# Editing a nanobody against a Campylobacter DnaJ domain-containing protein

Target, a DnaJ domain-containing protein from Campylobacter: KLRYEQIYDFNQKNKQENHQKQENKEFKITLEQAYEILQCQINDDFETIKKNYRKLAKEYHYDSLNSKEIPPKLLKIAQEMMRKINLAYEIIKQARGI

Starting nanobody, numbered sequentially along the chain: EVQLVESGGGVVQPGGSLRLSCVASRITVSYRIMAWYRQTPGNQRDWLATIFISGVKAYADSVKGRFTVSRDNAKNTVYLQMNSLRPEDTALYYCRDLRDDYWGQGTLVTVSS

The predicted pose of the binder on its target:
Amino acid sequence: KLRYEQIYDFNQKNKQENHQKQENKEFKITLEQAYEILQCQINDDFETIKKNYRKLAKEYHYDSLNSKEIPPKLLKIAQEMMRKINLAYEIIKQARGI
Amino acid sequence: EVQLVESGGGVVQPGGSLRLSCVASRITVSYRIMAWYRQTPGNQRDWLATIFISGVKAYADSVKGRFTVSRDNAKNTVYLQMNSLRPEDTALYYCRDLRDDYWGQGTLVTVSS
Repeated sequence: KLRYEQIYDFNQKNKQENHQKQENKEFKITLEQAYEILQCQINDDFETIKKNYRKLAKEYHYDSLNSKEIPPKLLKIAQEMMRKINLAYEIIKQARGI
Repeated sequence: EVQLVESGGGVVQPGGSLRLSCVASRITVSYRIMAWYRQTPGNQRDWLATIFISGVKAYADSVKGRFTVSRDNAKNTVYLQMNSLRPEDTALYYCRDLRDDYWGQGTLVTVSS
């Protein structure tokens, strides 16, 4: 298996600089959407939310993808999903005063 | 031993539809990132579609809007619904477990008049 840094570096090499800036500006999600992204309910305890966050983060991390014959578009989608789940997790932490 | 078995290939006319199935054994498809690829003779396998564990789906530009990946967890099966088929879709179609790099044997799709 190729290491995830090789997959990440390949995706960065193919990027056109402006796409990352645009994607960051477009990520405005509500608290309700944050729970949906983490596949959690608003009344779940925080340990459940944290567990789901870690499960999703592992799924979209480079190590979950075999680097052999992995298209750059798939790596980009995984990177975008990682950003979404990190933002969702931060929004929920802020809402709960953590 | 892990096995991925594709089926549903055949001969169809241009504009037609087919649904491919990939039945898995010894792994649970809902815990794996599953993908479809295709291959023509003398060429490398081309990625077509992926379904993530979360249910998020991704497609190659050449098939977006025409192909849909899905899964049925009760049957431990991944599907590729192929619509508006074209002669250039003629290929051997494979499913793949991206994490552990298991491949099926392939199912042949021929699109011709």

All structures and outcomes here came from prediction, and none was measured.

## Step 1: D to N at position 100

Changing D to N at position 100, in CDR3, was superior by the score, making this variant the incumbent, or best design so far. Neither residue touched the target steadily, so the benefit was probably indirect. Elsewhere, binder R45 gained a salt bridge to target E69, binder L98 a backbone hydrogen bond to target S67, and binder R99 contact with target S64.

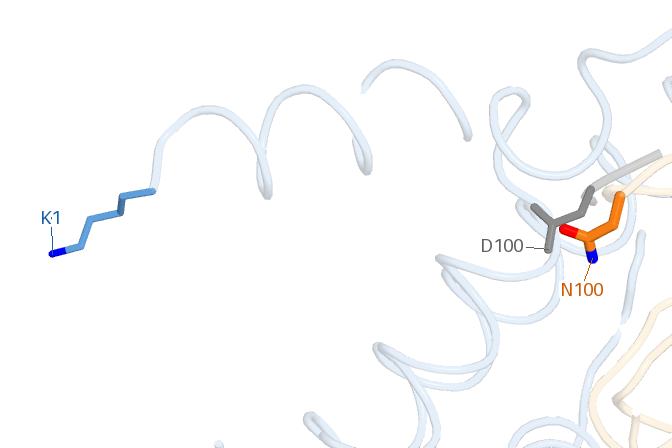
D to N at position 100 with target K1, showing the old side chain in gray, the new in orange and the target in blue. These views use one predicted model apiece and draw its polar contacts as dashes; the text counts only contacts that most of the models share.

## Step 2: F to T at position 52, I to N at position 53

These CDR2 edits were far inferior by the score. Binder F52 had lain against target E59, Y60, L65 and L74, and binder I53 against target E59. The variant could not be placed reliably, perhaps because small polar residues covered this largely hydrophobic patch poorly.

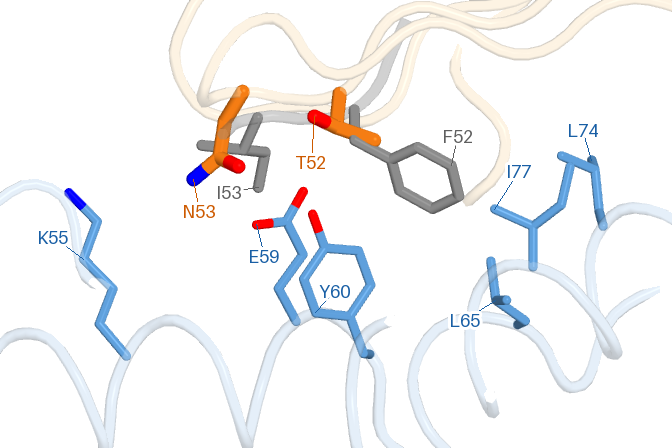
The edits at positions 52 and 53, laid onto the incumbent's pose, with target E59, Y60 and L74.

## Step 3: F to S at position 52, S to I at position 54

By the score, this pair was also far inferior. It removed the ring of binder F52 and the hydroxyl of binder S54, which had hydrogen-bonded to target Y60. No dependable binding arrangement emerged, and either edit could have been responsible.

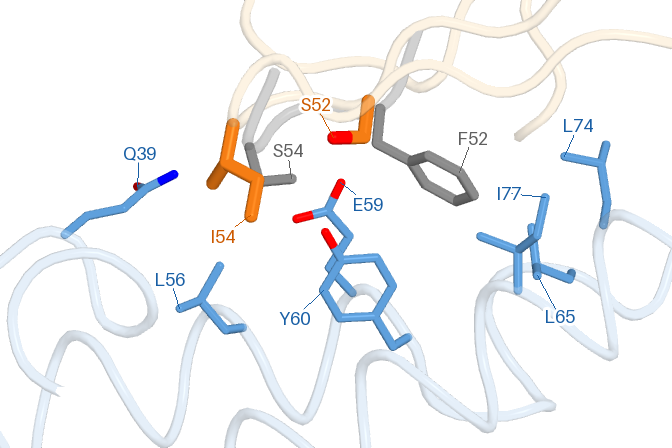
The edits at positions 52 and 54, laid onto the incumbent's pose, with target Q39, E59 and Y60.

## Step 4: R to Y at position 99

This CDR3 edit proved inferior by the score. Tyrosine rested on target S64 as arginine had, and binder F52 gained contact with target I77. However, binder L98 lost its backbone bond to target S67, suggesting that the ring disturbed the loop.

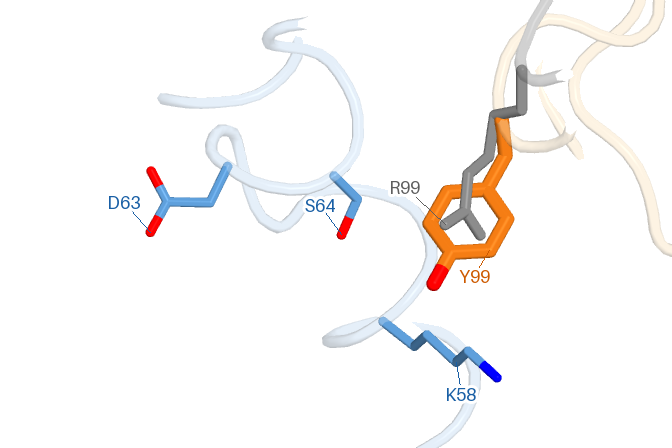
R to Y at position 99, with target K58, D63 and S64.

## Step 5: S to G at position 54, A to R at position 58

The score rated these CDR2 edits inferior. Binder S54 had hydrogen-bonded to target Q39, E59 and Y60, whereas glycine only grazed Q39. Arginine kept alanine's contact with target I77. Binder R32 gained a salt bridge to target E59, but binder F52 and I53 lost interactions with it, possibly a poor exchange.

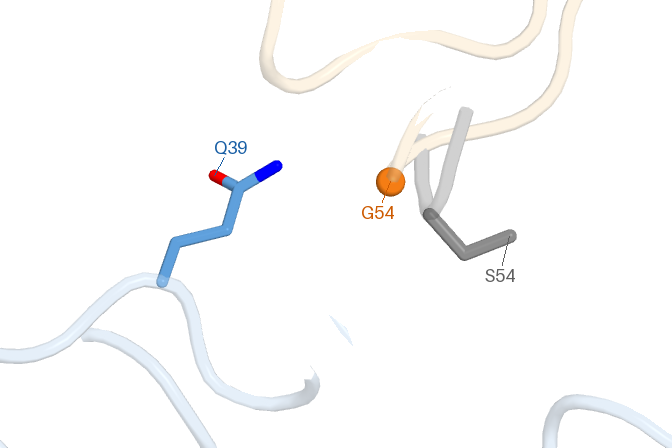
S to G at position 54 with target Q39, the old binder laid onto the new pose.

## Step 6: I to T at position 53, L to V at position 98

This variant was inferior by the score. Threonine added a hydrogen bond to target E59, although binder S54 lost its own. In CDR3, the shorter valine gave up leucine's backbone bond to target S67 and scarcely reached target I70. Those losses may have outweighed the gain.

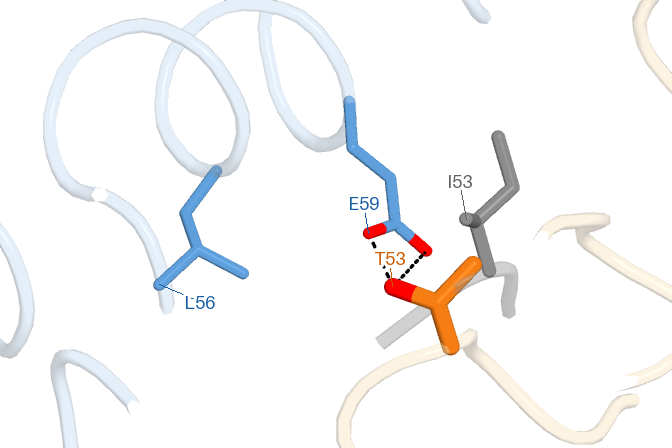
I to T at position 53, with target L56 and E59.

## Step 7: I to R at position 53, A to W at position 58

Together these edits were far inferior by the score. Binder I53 had touched target E59, and binder A58 target I77. Arginine might seem suited to a neighboring glutamate, but no credible complex was predicted. Crowding by either larger residue was a possible cause.

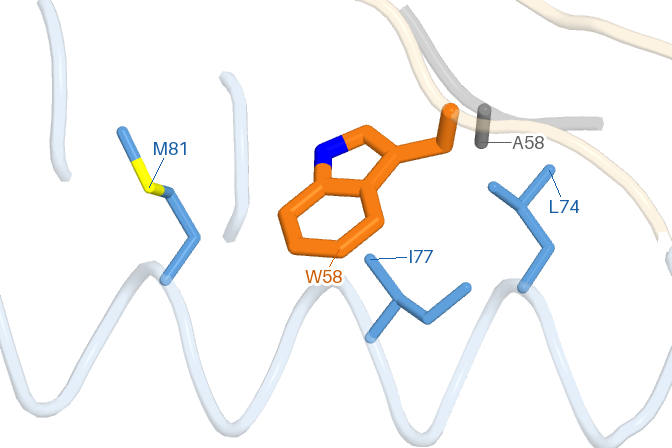
A to W at position 58, with target L74, I77 and M81.

## Step 8: S to N at position 54, R to T at position 99

This pair was superior by the score and was carried forward. Asparagine traded serine's hydrogen bonds for contact with target M81. Threonine kept arginine's contact with target S64 and bonded to the backbone of target E59.

The nanobody also shifted: binder R32 formed a salt bridge with target E59, binder I33 reached target Y60, and binder D61 lost its salt bridge to target K73. Neither edit could be credited alone.

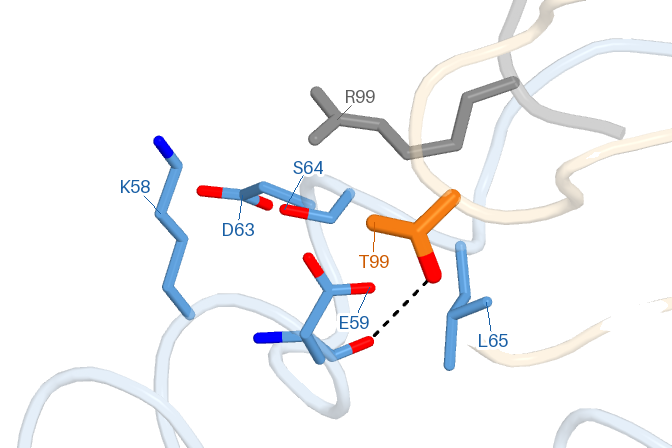
R to T at position 99, with target E59, S64 and L65.

## Step 9: F to L at position 52, N to D at position 100

The result was far inferior by the score, with no trustworthy placement. In the incumbent, binder F52 covered target Y60, L74, I77 and M81, and binder N100 now hydrogen-bonded to target E59. Leucine may have underfilled the patch, or aspartate may have repelled the glutamate.

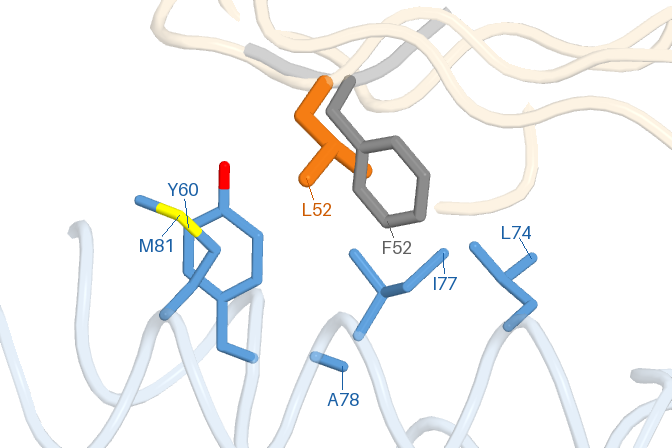
F to L at position 52, with target Y60, L74, I77 and M81.

## Step 10: R to K at position 32, A to V at position 58

Superior by the score, this variant became the incumbent. In CDR1, lysine preserved the salt bridge to target E59 and also lay against that residue. Alanine had only brushed target L74 and I77, whereas valine met both and target K73, plausibly filling a small hydrophobic gap.

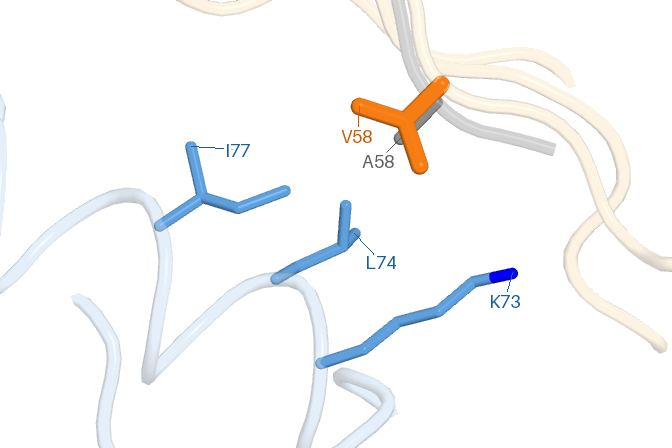
A to V at position 58, with target K73, L74 and I77.

## Step 11: K to R at position 32

This reversal was inferior by the score. Arginine retained the salt bridge to target E59 but lost the close packing, and new contacts by binder N54 and T99 did not compensate. The single edit isolated a preference for lysine, probably one of shape, since both residues are positive.

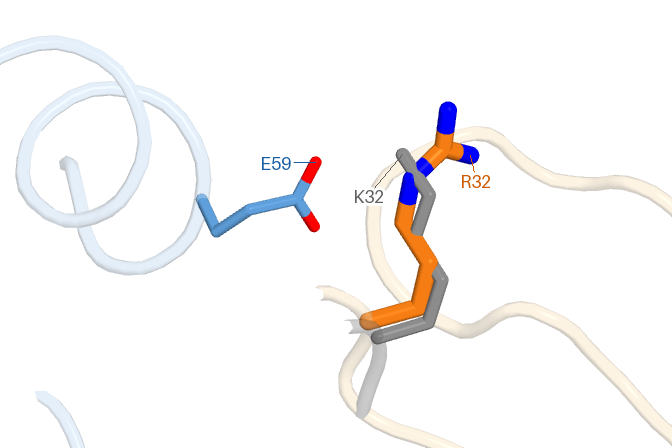
K to R at position 32, with target E59.

## Step 12: T to S at position 50, F to M at position 52

These CDR2 edits came out far inferior by the score. Serine still touched target L74. Methionine kept target Y60 and L74 and reached A78, but lost I77 and M81, while framework W47 of the binder lost target L74. A flexible chain may have substituted poorly for a flat ring, though serine could have contributed.

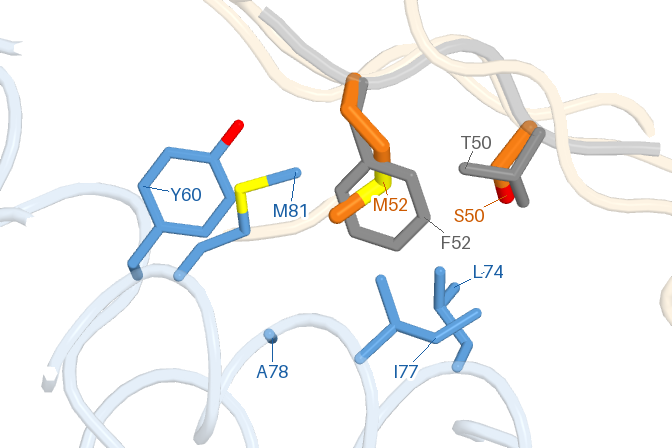
The edits at positions 50 and 52, with target Y60, L74, I77 and M81.

## Step 13: Y to F at position 59

This CDR2 edit was about level by the score and was not kept. Both residues bonded to target K73 through their backbone, which likely explained why the hydroxyl mattered little.

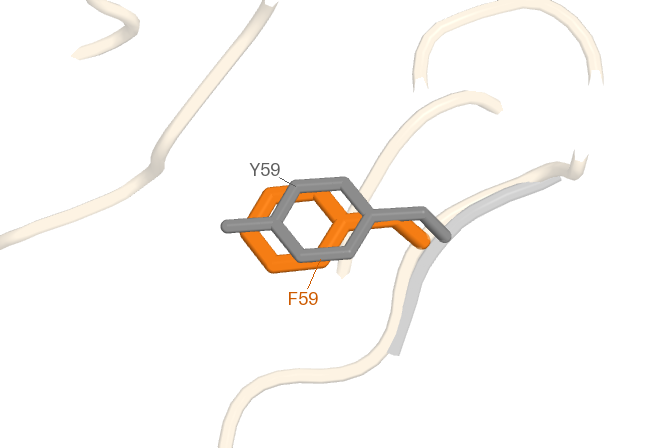
Y to F at position 59, with no target residue near enough to draw.

## Step 14: T to M at position 50, V to W at position 58

The score placed this pair as far inferior. Binder T50 and V58 had both rested on target L74, so enlarging them may have overfilled a shared space. The prediction offered no reliable complex in which to check this.

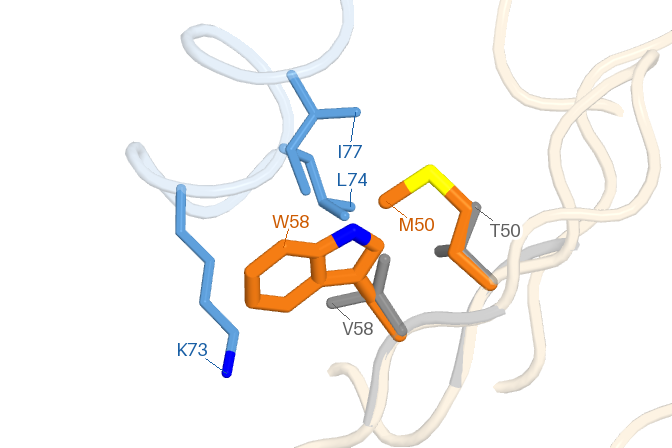
The edits at positions 50 and 58, laid onto the incumbent's pose, with target K73, L74 and I77.

## Step 15: Y to F at position 31, I to P at position 53

These edits were superior by the score, and both were kept. In CDR1, tyrosine had touched only target K55, while phenylalanine also reached Q39, N52 and L56. Proline retained packing against target L56 and Y60, losing isoleucine's contact with E59 and backbone bond to Y60.

Binder S30 gained hydrogen bonds to target Q39, and binder I33 one to target E59. Closer seating of CDR1 may have outweighed several lost CDR3 contacts.

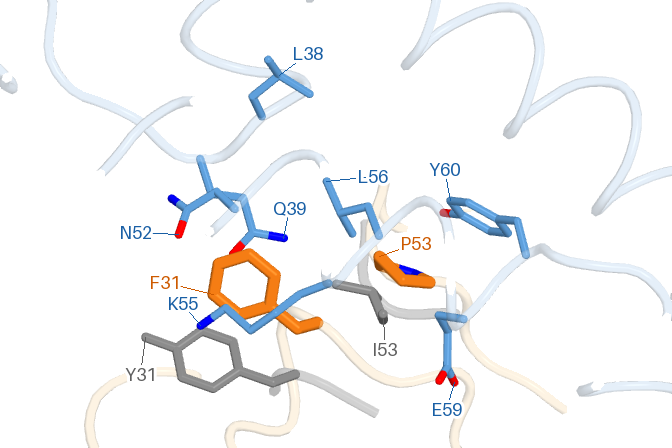
The edits at positions 31 and 53, with target Q39, N52, K55, L56 and Y60.

## Step 16: V to I at position 56

The score was essentially unchanged by this CDR2 edit, so the incumbent stood. Valine had skimmed target I77, while isoleucine settled against I77 and M81. The contacts did not explain why this brought no advantage.

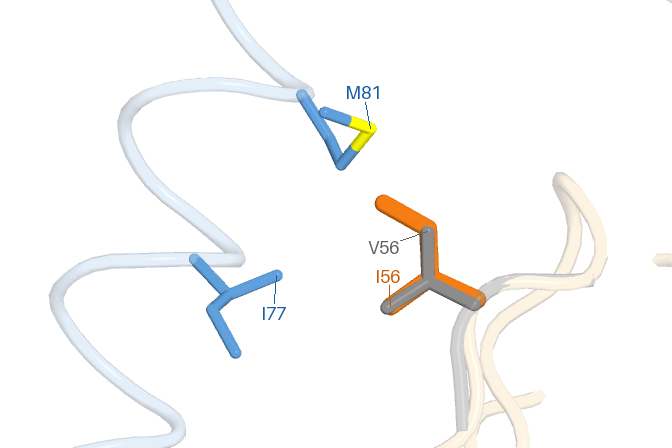
V to I at position 56, with target I77 and M81.

## Step 17: T to S at position 99

This edit was roughly equal by the score, and threonine stayed. Serine stopped packing against target E59 and L65 but kept the hydrogen bond to E59, suggesting that the hydroxyl mattered more than the methyl group.

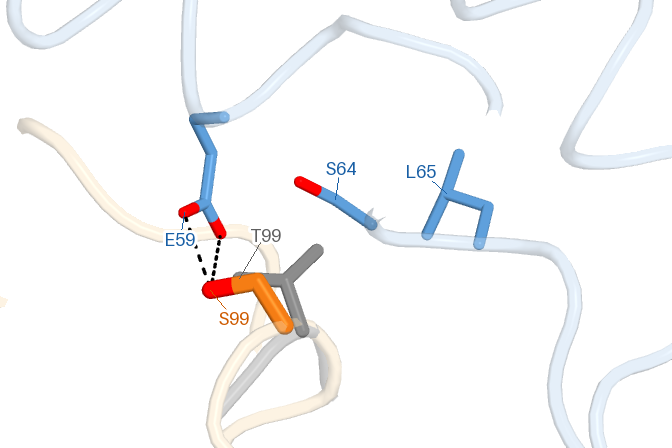
T to S at position 99, with target E59, S64 and L65.

## Step 18: L to I at position 98

This CDR3 edit was superior by the score and was retained. Isoleucine kept leucine's contact with target I70 and added target K68, to which binder T99 gained a backbone hydrogen bond. Branching nearer the backbone may have suited this target loop.

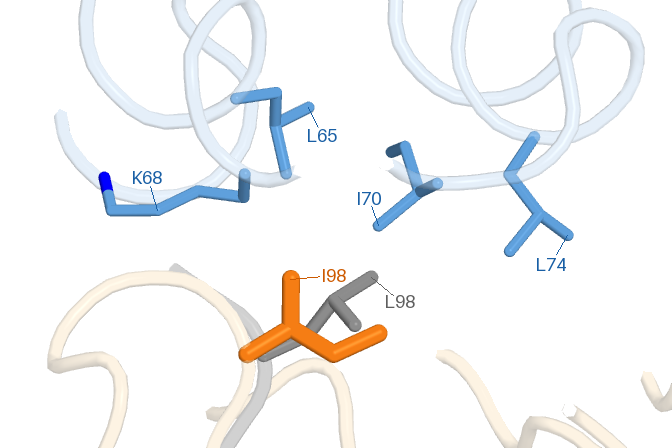
L to I at position 98, with target K68 and I70.

## The final design and what the target favors

The best design overall, far superior to the start by the score: EVQLVESGGGVVQPGGSLRLSCVASRITVSFKIMAWYRQTPGNQRDWLATIFPNGVKVYADSVKGRFTVSRDNAKNTVYLQMNSLRPEDTALYYCRDITNDYWGQGTLVTVSS

It carried the new residues F31, K32, P53, N54, V58, I98, T99 and N100, and its interface was predicted with confidence.

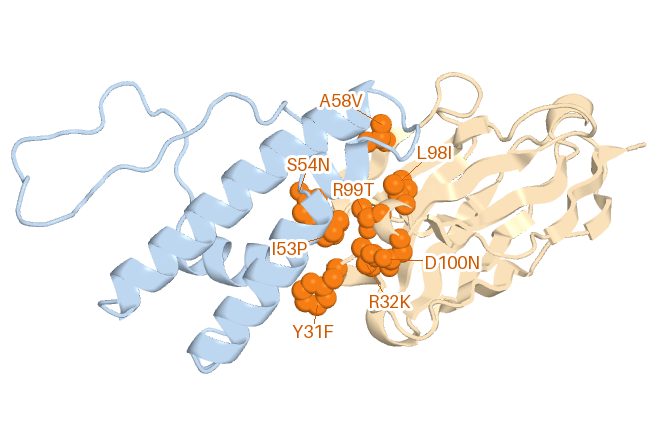
The final complex, with the target pale blue, the binder pale orange and side chains differing from the start as orange spheres.

The predictions favored hydrophobic cover over target Y60, L74 and I77, centered on binder F52 and supported by binder W47, T50 and V58. Around target E59, they favored lysine at binder position 32, packing by binder I33 and a small hydroxyl-bearing residue at 99. Binder F31 and P53, introduced together, covered target L56, while isoleucine at 98 suited the loop at target K68 and I70.

They disfavored aspartate at binder position 100, tyrosine at 99, and every variant that replaced F52 or put a bulky residue at 58, although those last two kinds of edit were never tested alone.